# Mutations in a helical minibinder against bacterial acyl carrier protein

The target was a bacterial acyl carrier protein: MNERNNLSNTSNAANDNVVLADLGTMIREVIGEEWAEDVPIEMETSFAKDLELESIEFVALAERLKEKFGKEVDFAGWLGSMELEQILQLRVGQLVEFIVRCNSASPTA

The starting design was a 79-residue minibinder: SDRERLARATAEIIAEADRRLTAAGISPETITIVLAAQLRRIQRYIDAAPPSEGVEDLIERIRRKMAEEVDKVIEYFAQ

Predicted starting complex, target first:
């Protein structure tokens, strides 16, 4: 769960919640309000099974990620490093953790 | 077998998407995203197909749907 240094990472737990909220807002904007009302967007939410994003919606999400979190968040590179089975089973929480890691290592302002 | 035909068709659909996106000048980063999305979408169509649908009809339906999604991506970046 947490490493020994997670006391210094208390802001990272708060960042996880903020990033999740921001990501949820982006996803809801991409898939449309009517659709989004019925789908919870949480750390365990599956991109494939729960959200069912079309290709263009995934592209739009990736662009919003770059705009919001900066070029440090290389979504395409992250996806490209994954095995097919990992991509098919991708969860929202994995993306949240990736974003937090990128921003913590090299904050963009 | 039907599984082998589906696998071959999937590879062909992905390769065609790659070619079309490349020819349209879409960035390698965006192409990676689209191809990952298409693989997921193709698997969902395969999983959701009624048992009675013939494999060739399923492949044609998937090819058409994926081509339409590529069309949308190209139009998005052309604006």
């Amino acid at each position: 769960m947490n490493e020994r240094n997670n006391l210094s990472n208390t802001s990272n737990a708060a960042n996880d919640n903020v990033v999740l909220a921001d990501l949820g807002t982006m996803i809801r904007e991409v898939i449309g309000e009517e659709w989004a009302e019925d789908v919870p967007i949480e750390m365990e939410t599956s991109f494939a099974k729960d959200l069912e994003l079309e290709s263009i919606e995934f592209v739009a999400l990736a662009e919003r990620l770059k705009e919001k979190f900066g070029k440090e968040v290389d979504f395409a590179g992250w996806l490209g490093s994954m095995e097919l089975e990992q991509i098919l089973q991708l969860r929202v929480g994995q993306l949240v953790e990736f974003i937090v890691r990128c921003n913590s290592a090299s904050p963009t302002a | 077998s039907d599984r082998e035909r589906l696998a071959r068709a999937t590879a062909e659909i992905i390769a065609e998407a790659d070619r079309r996106l490349t020819a349209a000048g879409i960035s390698p980063e965006t192409i990676t995203i689209v191809l990952a999305a298409q693989l997921r979408r193709i698997q969902r169509y395969i999983d959701a197909a009624p048992p009675s649908e013939g494999v060739e009809d399923l492949i044609e339906r998937i090819r058409r749907k994926m081509a339409e999604e590529v069309d949308k991506v190209i139009e998005y970046f052309a604006q």

The site on the target was largely helical. Its hydrophobic surface ran from Ile56, Phe58 and Val59 across Ala76 to Leu84, Ile87 and Leu88, bordered by the acidic Glu52, Glu54 and Glu63. Binder helix 2 lay along this surface, while helix 3 met the target around Ser55 and Ile56.

All structures and outcomes described here were predicted, and none was tested experimentally. In each round, mutations were made in the best design so far, called the reference, and the variant was compared with it.

## Round 1: Gln38→Arg and Leu39→Trp

With Gln38→Arg and Leu39→Trp in helix 2, the modelled interface deteriorated. Gln38 had only grazed target Ser55, and Leu39 had rested against target Leu84. The variant could not be placed reliably, so its contacts offered no explanation, and the starting design remained the reference.

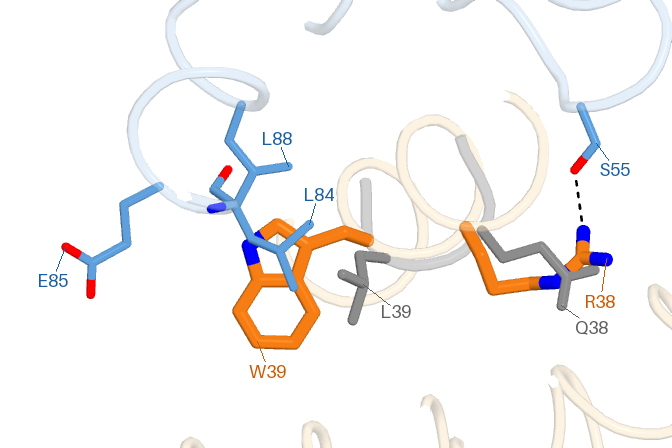
Leu39→Trp and Gln38→Arg near target Ser55, Leu84 and Leu88, with old side chains gray, new ones orange and target residues blue. Only one of the repeated predictions is pictured each time, with dashes for its possible hydrogen bonds; the description keeps to bonds found in a majority of the models.

## Round 2: Tyr76→Lys and Phe77→Tyr

Tyr76→Lys and Phe77→Tyr, near the end of helix 3, improved the modelled interface and were carried forward. Lys76 kept the contact with target Ile56. Whereas Phe77 had met target Val59, Tyr77 also reached Ile56 and hydrogen-bonded to Glu63, as suits a hydroxyl-bearing ring at the edge of a hydrophobic patch. Binder Gln43 also gained contact with target Leu88. Neither mutation could be credited separately.

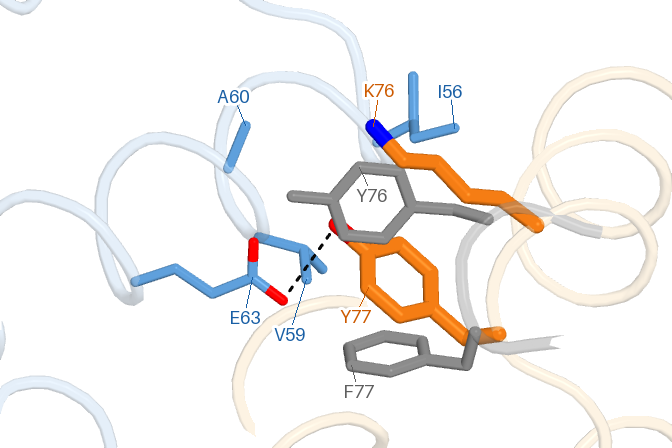
Phe77→Tyr and Tyr76→Lys beside target Ile56, Val59 and Glu63.

## Round 3: Arg44→Met

The modelled interface deteriorated after Arg44→Met in helix 2, and arginine was retained. Its salt bridge to target Glu52 gave way to simple packing against Ala48 and Glu52, while binder Ile33 and Ala36 gained contact with target Leu79. The cost may have reflected something particular to methionine as much as the lost charge.

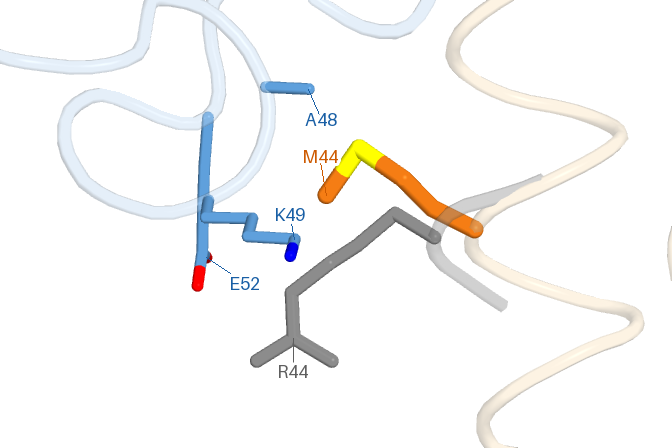
Arg44→Met with target Ala48, Lys49 and Glu52.

## Round 4: Ile33→Thr and Leu39→Ile

Combining Ile33→Thr and Leu39→Ile in helix 2 caused the modelled interface to deteriorate, and neither was kept. Ile33 had touched target Phe58, Val59 and Ala76, but the smaller threonine fell short of Ala76. Ile39 preserved the contact with target Leu84. Elsewhere, binder Ala36 gained target Leu79, and binder Arg40 lost its packing against target Ile87.

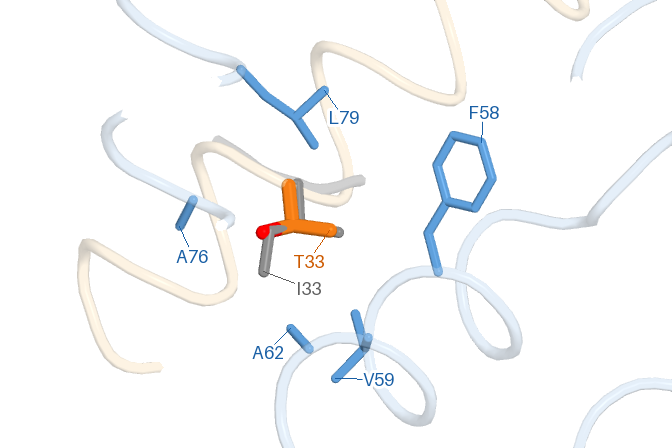
Ile33→Thr among target Phe58, Val59 and Ala76.

## Round 5: Thr30→Trp, Ile33→Trp and Ala37→Leu

A large deterioration of the modelled interface followed Thr30→Trp, Ile33→Trp and Ala37→Leu, which were discarded. The original residues lined one face of helix 2, together covering target Ser55, Phe58, Val59 and Ala76. No dependable arrangement emerged for the variant, plausibly because this close-fitting face could not hold so much added bulk.

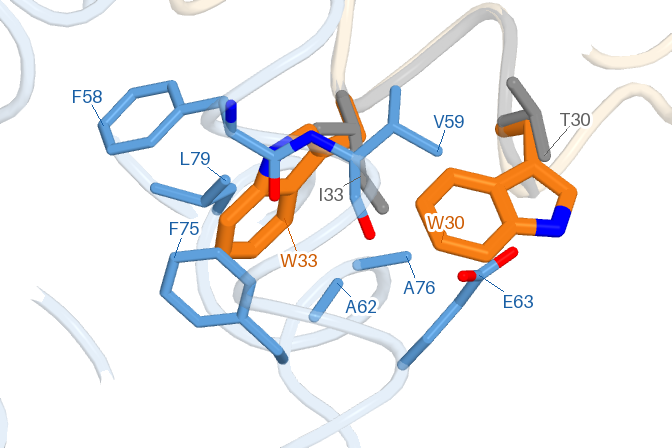
Ile33→Trp and Thr30→Trp, with the variant laid onto the earlier design's pose, near target Phe58, Val59 and Ala76.

## Round 6: Thr32→Glu and Lys76→Leu

Under Thr32→Glu in helix 2 and Lys76→Leu in helix 3, the modelled interface deteriorated sharply, and the reference stood. Thr32 had lightly brushed target Ala76 and Gly80, and Lys76 had lain against target Ile56. The variant's position was uncertain. Both mutations made the binder more negative, which may have been unfavorable near an acidic target.

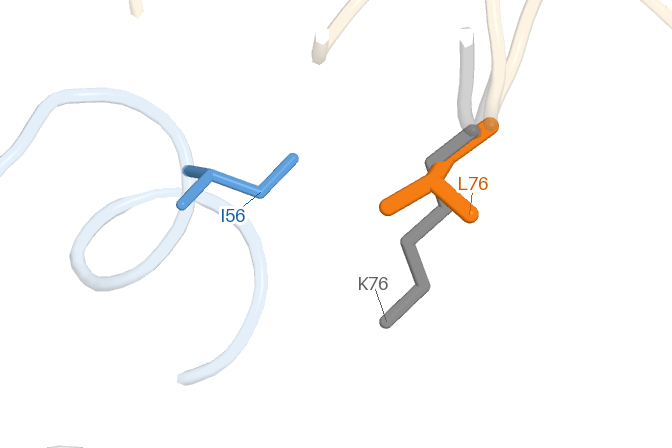
Lys76→Leu next to target Ile56.

## Round 7: Arg44→His, Glu69→Tyr and Tyr77→His

Arg44→His, Glu69→Tyr and Tyr77→His made the modelled interface deteriorate greatly and were dropped. Glu69, in helix 3, had hydrogen-bonded to the side chain and backbone of target Ser55, despite the like charge of target Glu54 nearby. Arg44 and Tyr77 had engaged target Glu52 and Glu63, respectively. Without a trustworthy model of the new complex, the damage could not be traced to any one position.

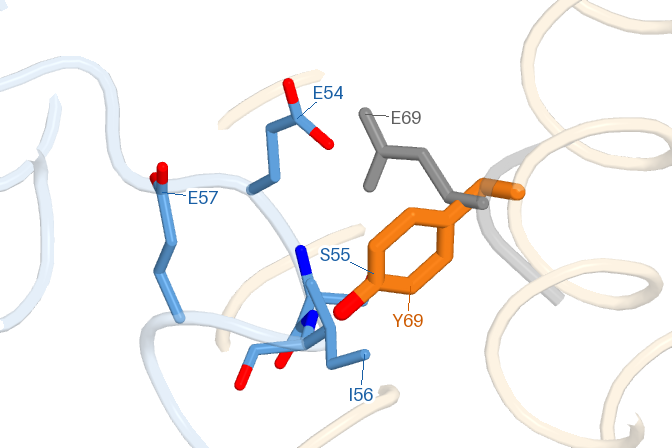
Glu69→Tyr, with the variant laid onto the earlier design's pose, beside target Glu54, Ser55 and Ile56.

## Round 8: Ile33→Thr

When Ile33→Thr was made alone, the modelled interface deteriorated, so isoleucine stayed. Threonine again kept target Phe58 and Val59 but lost Ala76, and binder Arg40 moved its hydrogen bond from the backbone of target Ile87 to that of Leu53. A shorter, more polar side chain probably filled this hydrophobic site less well, which could also account for round 4.

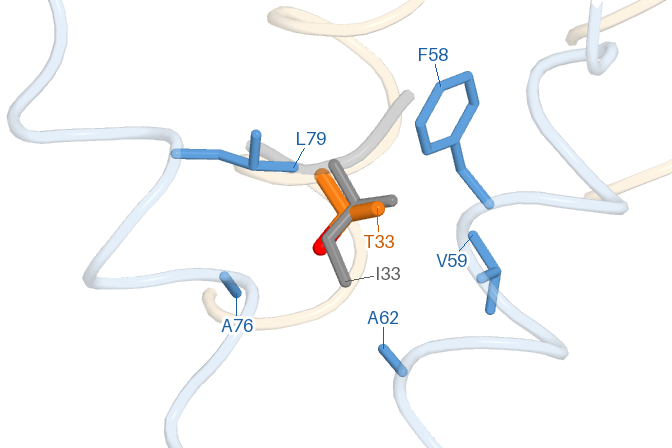
Ile33→Thr with target Phe58, Val59, Ala62, Ala76 and Leu79.

## Round 9: Arg40→Met, Val55→Pro and Tyr77→Pro

With Arg40→Met, Val55→Pro and Tyr77→Pro, the modelled interface improved, and the variant became the reference. Arg40, in helix 2, had lain among target Phe47, Ala48, Phe58, Ile87 and Leu90, hydrogen-bonding to the Ile87 backbone. Methionine lost that bond and Leu90 but kept the rest, perhaps suiting the nonpolar pocket by bringing no charge into it.

Binder position 55, early in helix 3, had no persistent target contact before or after. Pro77 gave up the tyrosine's contacts, while binder Lys76 formed a salt bridge with target Glu63. The individual contributions were not separated.

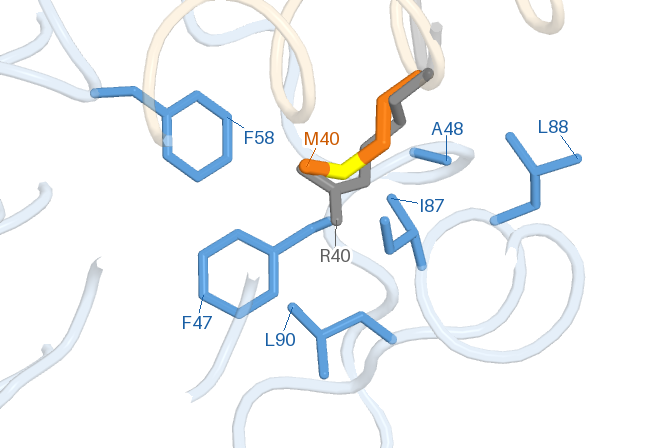
Arg40→Met among target Phe47, Ala48, Phe58 and Ile87.

## Round 10: Pro77→Tyr

The reversion Pro77→Tyr greatly improved the modelled interface and was adopted. Where proline had made no lasting contact, tyrosine again covered target Ile56 and Val59 and hydrogen-bonded to Glu63, although binder Lys76 lost its salt bridge. Restored aromatic packing was a likely cause, possibly helped by removing a proline from the helix.

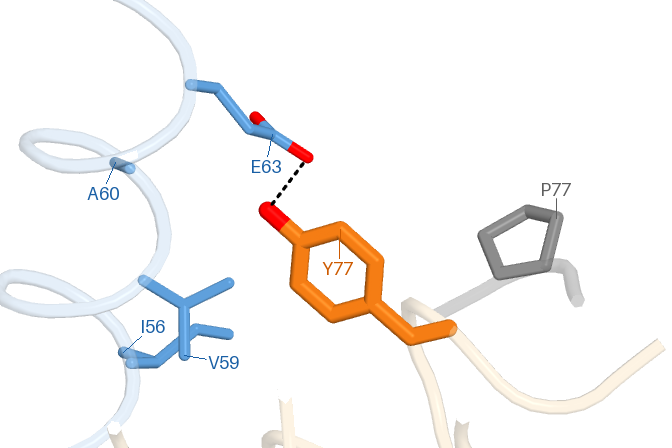
Pro77→Tyr, with the old binder laid onto the new pose, beside target Ile56, Val59 and Glu63.

## Round 11: Thr30→Arg and Lys72→Tyr

The modelled interface deteriorated with Thr30→Arg in helix 2 and Lys72→Tyr in helix 3, and both were set aside. Arg30 kept the contact with target Val59 and added a salt bridge to Glu63. Tyr72, however, only skimmed target Ile56, whereas lysine had formed a salt bridge with Glu54. The new ion pair may not have repaid the loss of the old.

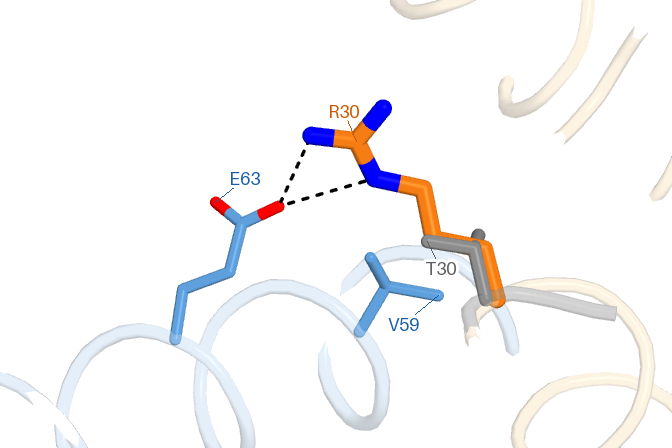
Thr30→Arg with target Val59 and Glu63.

## Round 12: Met40→Phe

Met40→Phe led the modelled interface to deteriorate, leaving methionine in place. Both side chains touched target Phe47, Ala48, Phe58, Ile87 and Leu90, but a contact with Ile87 passed from binder Ala36 to binder Leu39. This shift suggested that the rigid ring fitted the pocket less comfortably than a flexible chain.

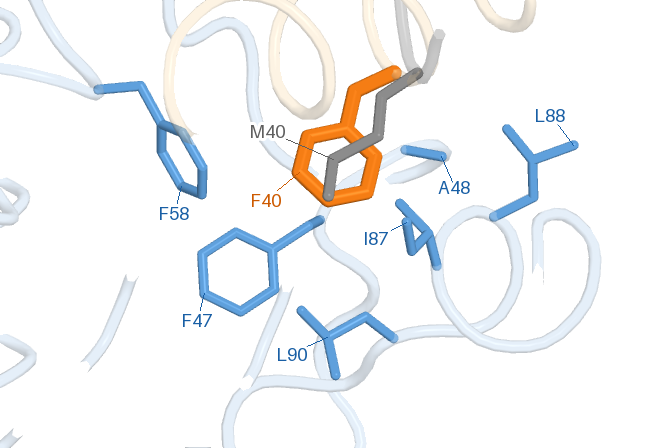
Met40→Phe among target Phe47, Phe58, Ile87 and Leu90.

## Round 13: Arg44→Leu and Tyr77→Phe

Arg44→Leu and Tyr77→Phe left the modelled interface essentially unchanged and were not adopted. Leu44 touched target Glu52 without the salt bridge, and Phe77 met target Ile56, Val59 and Glu63 without the hydrogen bond. Neither polar interaction therefore seemed indispensable, though a new hydrogen bond from binder Arg41 to the backbone of target Glu52 may have compensated.

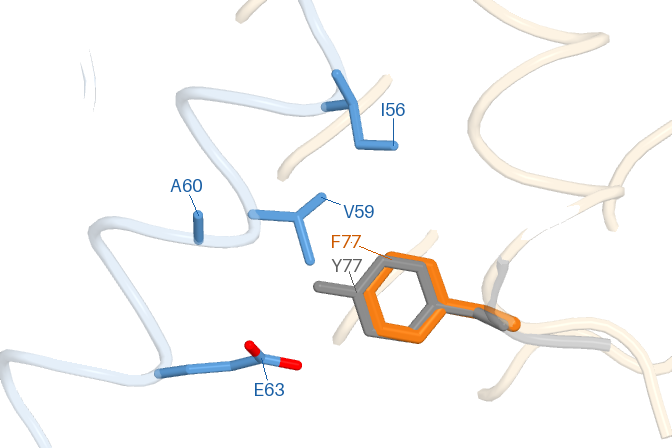
Tyr77→Phe beside target Ile56, Val59 and Glu63.

## Round 14: Val34→Phe, Ala37→Ile and Arg41→Glu

After Val34→Phe, Ala37→Ile and Arg41→Glu in helix 2, the modelled interface deteriorated severely, and the reference was kept. Val34 had been in marginal contact with target Ser55 and Val59, Ala37 had sat against target Ser55 and Phe58, and Arg41 against target Glu54. The variant found no well-defined placement. Crowding and charge repulsion were both possible causes.

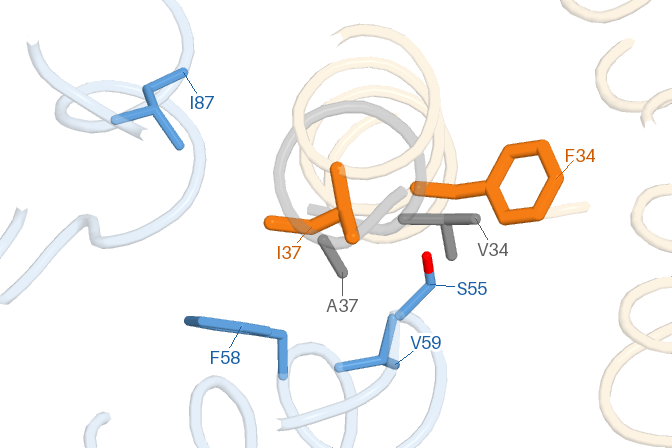
Ala37→Ile and Val34→Phe near target Ser55, Phe58 and Val59.

## Round 15: Leu39→Val and Gln43→Ser

The modelled interface held roughly steady under Leu39→Val and Gln43→Ser in helix 2, so the reference did not change. Val39 retained target Leu84 and added Ile87 and Leu88, while Ser43 nearly lost the glutamine's contact with target Leu88. Either these positions were tolerant or the two effects offset each other.

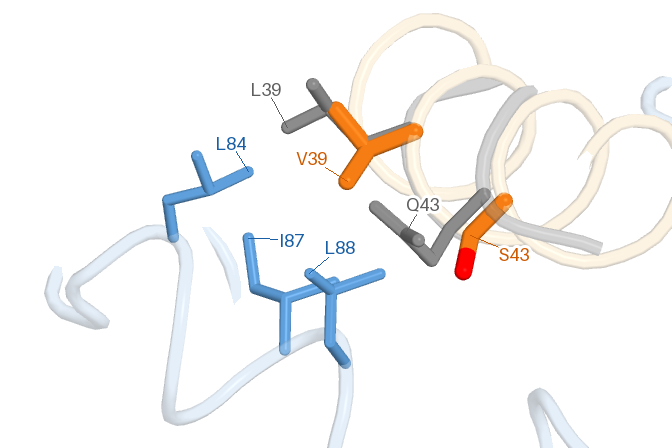
Leu39→Val and Gln43→Ser with target Leu84, Ile87 and Leu88.

## Round 16: Ala36→Tyr, Met40→Val and Lys76→Leu

Ala36→Tyr, Met40→Val and Lys76→Leu produced a large deterioration of the modelled interface and were rejected. Val40 touched target Ala48, Ile87 and Leu88 but no longer reached Phe47, Phe58 or Leu90. Tyr36 added target Gly80 to the existing Leu79 and Ile87, Leu76 stayed on target Ile56, and binder Glu29 lost target Ala76. An underfilled pocket at position 40 was a plausible cause, but it was not isolated.

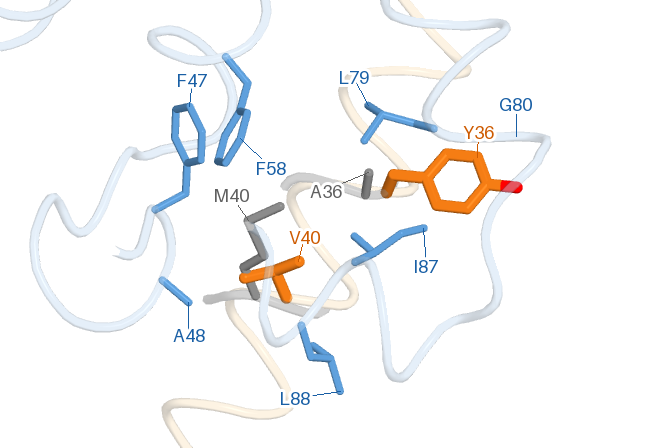
Met40→Val and Ala36→Tyr among target Phe47, Phe58, Leu79 and Ile87.

## Round 17: Thr30→Leu, Gln43→Ile and Arg44→Met

With Thr30→Leu, Gln43→Ile and Arg44→Met in helix 2, the modelled interface deteriorated, and none was retained. The new side chains kept their respective target partners, Val59, Leu88 and Glu52, and binder Gln38 gained a hydrogen bond to target Ser55. The salt bridge to Glu52 disappeared. Given round 3, Met44 could have explained the decline.

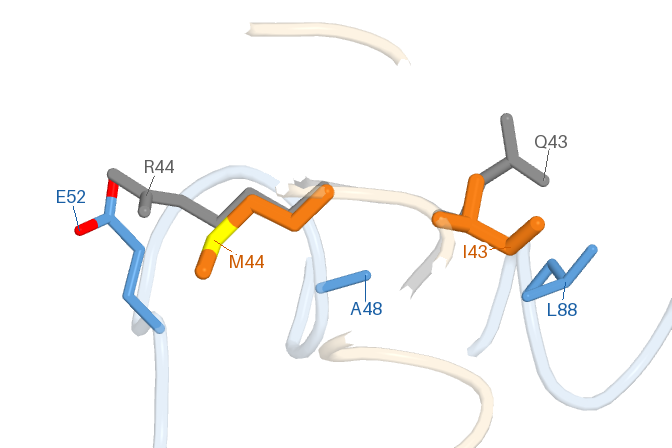
Arg44→Met and Gln43→Ile near target Ala48, Glu52 and Leu88.

## The final design: Arg40→Met, Val55→Pro, Tyr76→Lys and Phe77→Tyr

The best design overall came from round 10: SDRERLARATAEIIAEADRRLTAAGISPETITIVLAAQLMRIQRYIDAAPPSEGPEDLIERIRRKMAEEVDKVIEKYAQ

Its modelled interface was greatly improved over the start and was predicted with confidence. It differed from the round 2 design only by Met40 and Pro55, which were therefore beneficial as a pair, although neither was introduced alone.

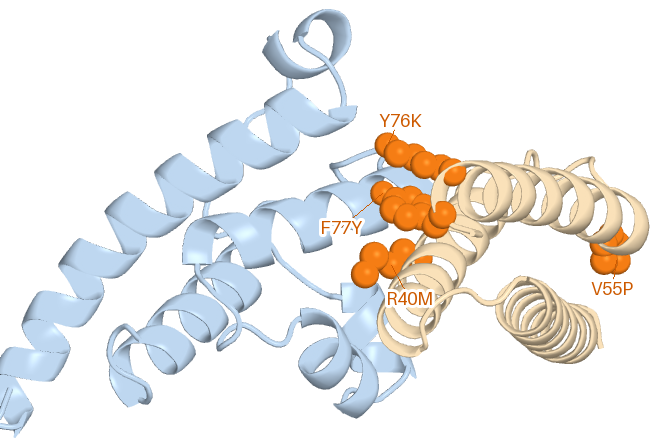
The whole final complex, with the target pale blue, the binder pale orange and side chains that differ from the start as orange spheres.

## What the target wants from a binder

The predictions favored a close-fitting, nonpolar face on binder helix 2. At position 33, isoleucine spanned target Phe58, Val59 and Ala76 and outperformed threonine. Position 40 appeared to want a long, flexible, uncharged side chain in the pocket lined by target Phe47, Phe58 and Ile87, where methionine was preferred to phenylalanine. Small residues seemed safest at binder positions 30, 36 and 37, although larger ones were tried only in combination.

On helix 3, the predictions favored an aromatic residue at position 77 over target Ile56 and Val59, with the hydroxyl apparently optional. Around the hydrophobic center, the best design paired binder Glu69 with target Ser55, binder Lys72 with target Glu54, and binder Arg44 with target Glu52. Leucine at 44 was tolerated alongside Phe77, and binder positions 39 and 43 accepted smaller residues together.

The predictions argued against proline at binder position 77 and methionine at 44. Less certainly, because the evidence came from combined mutations, they also disfavored added bulk along the buried face of helix 2 and extra negative charge facing this acidic target.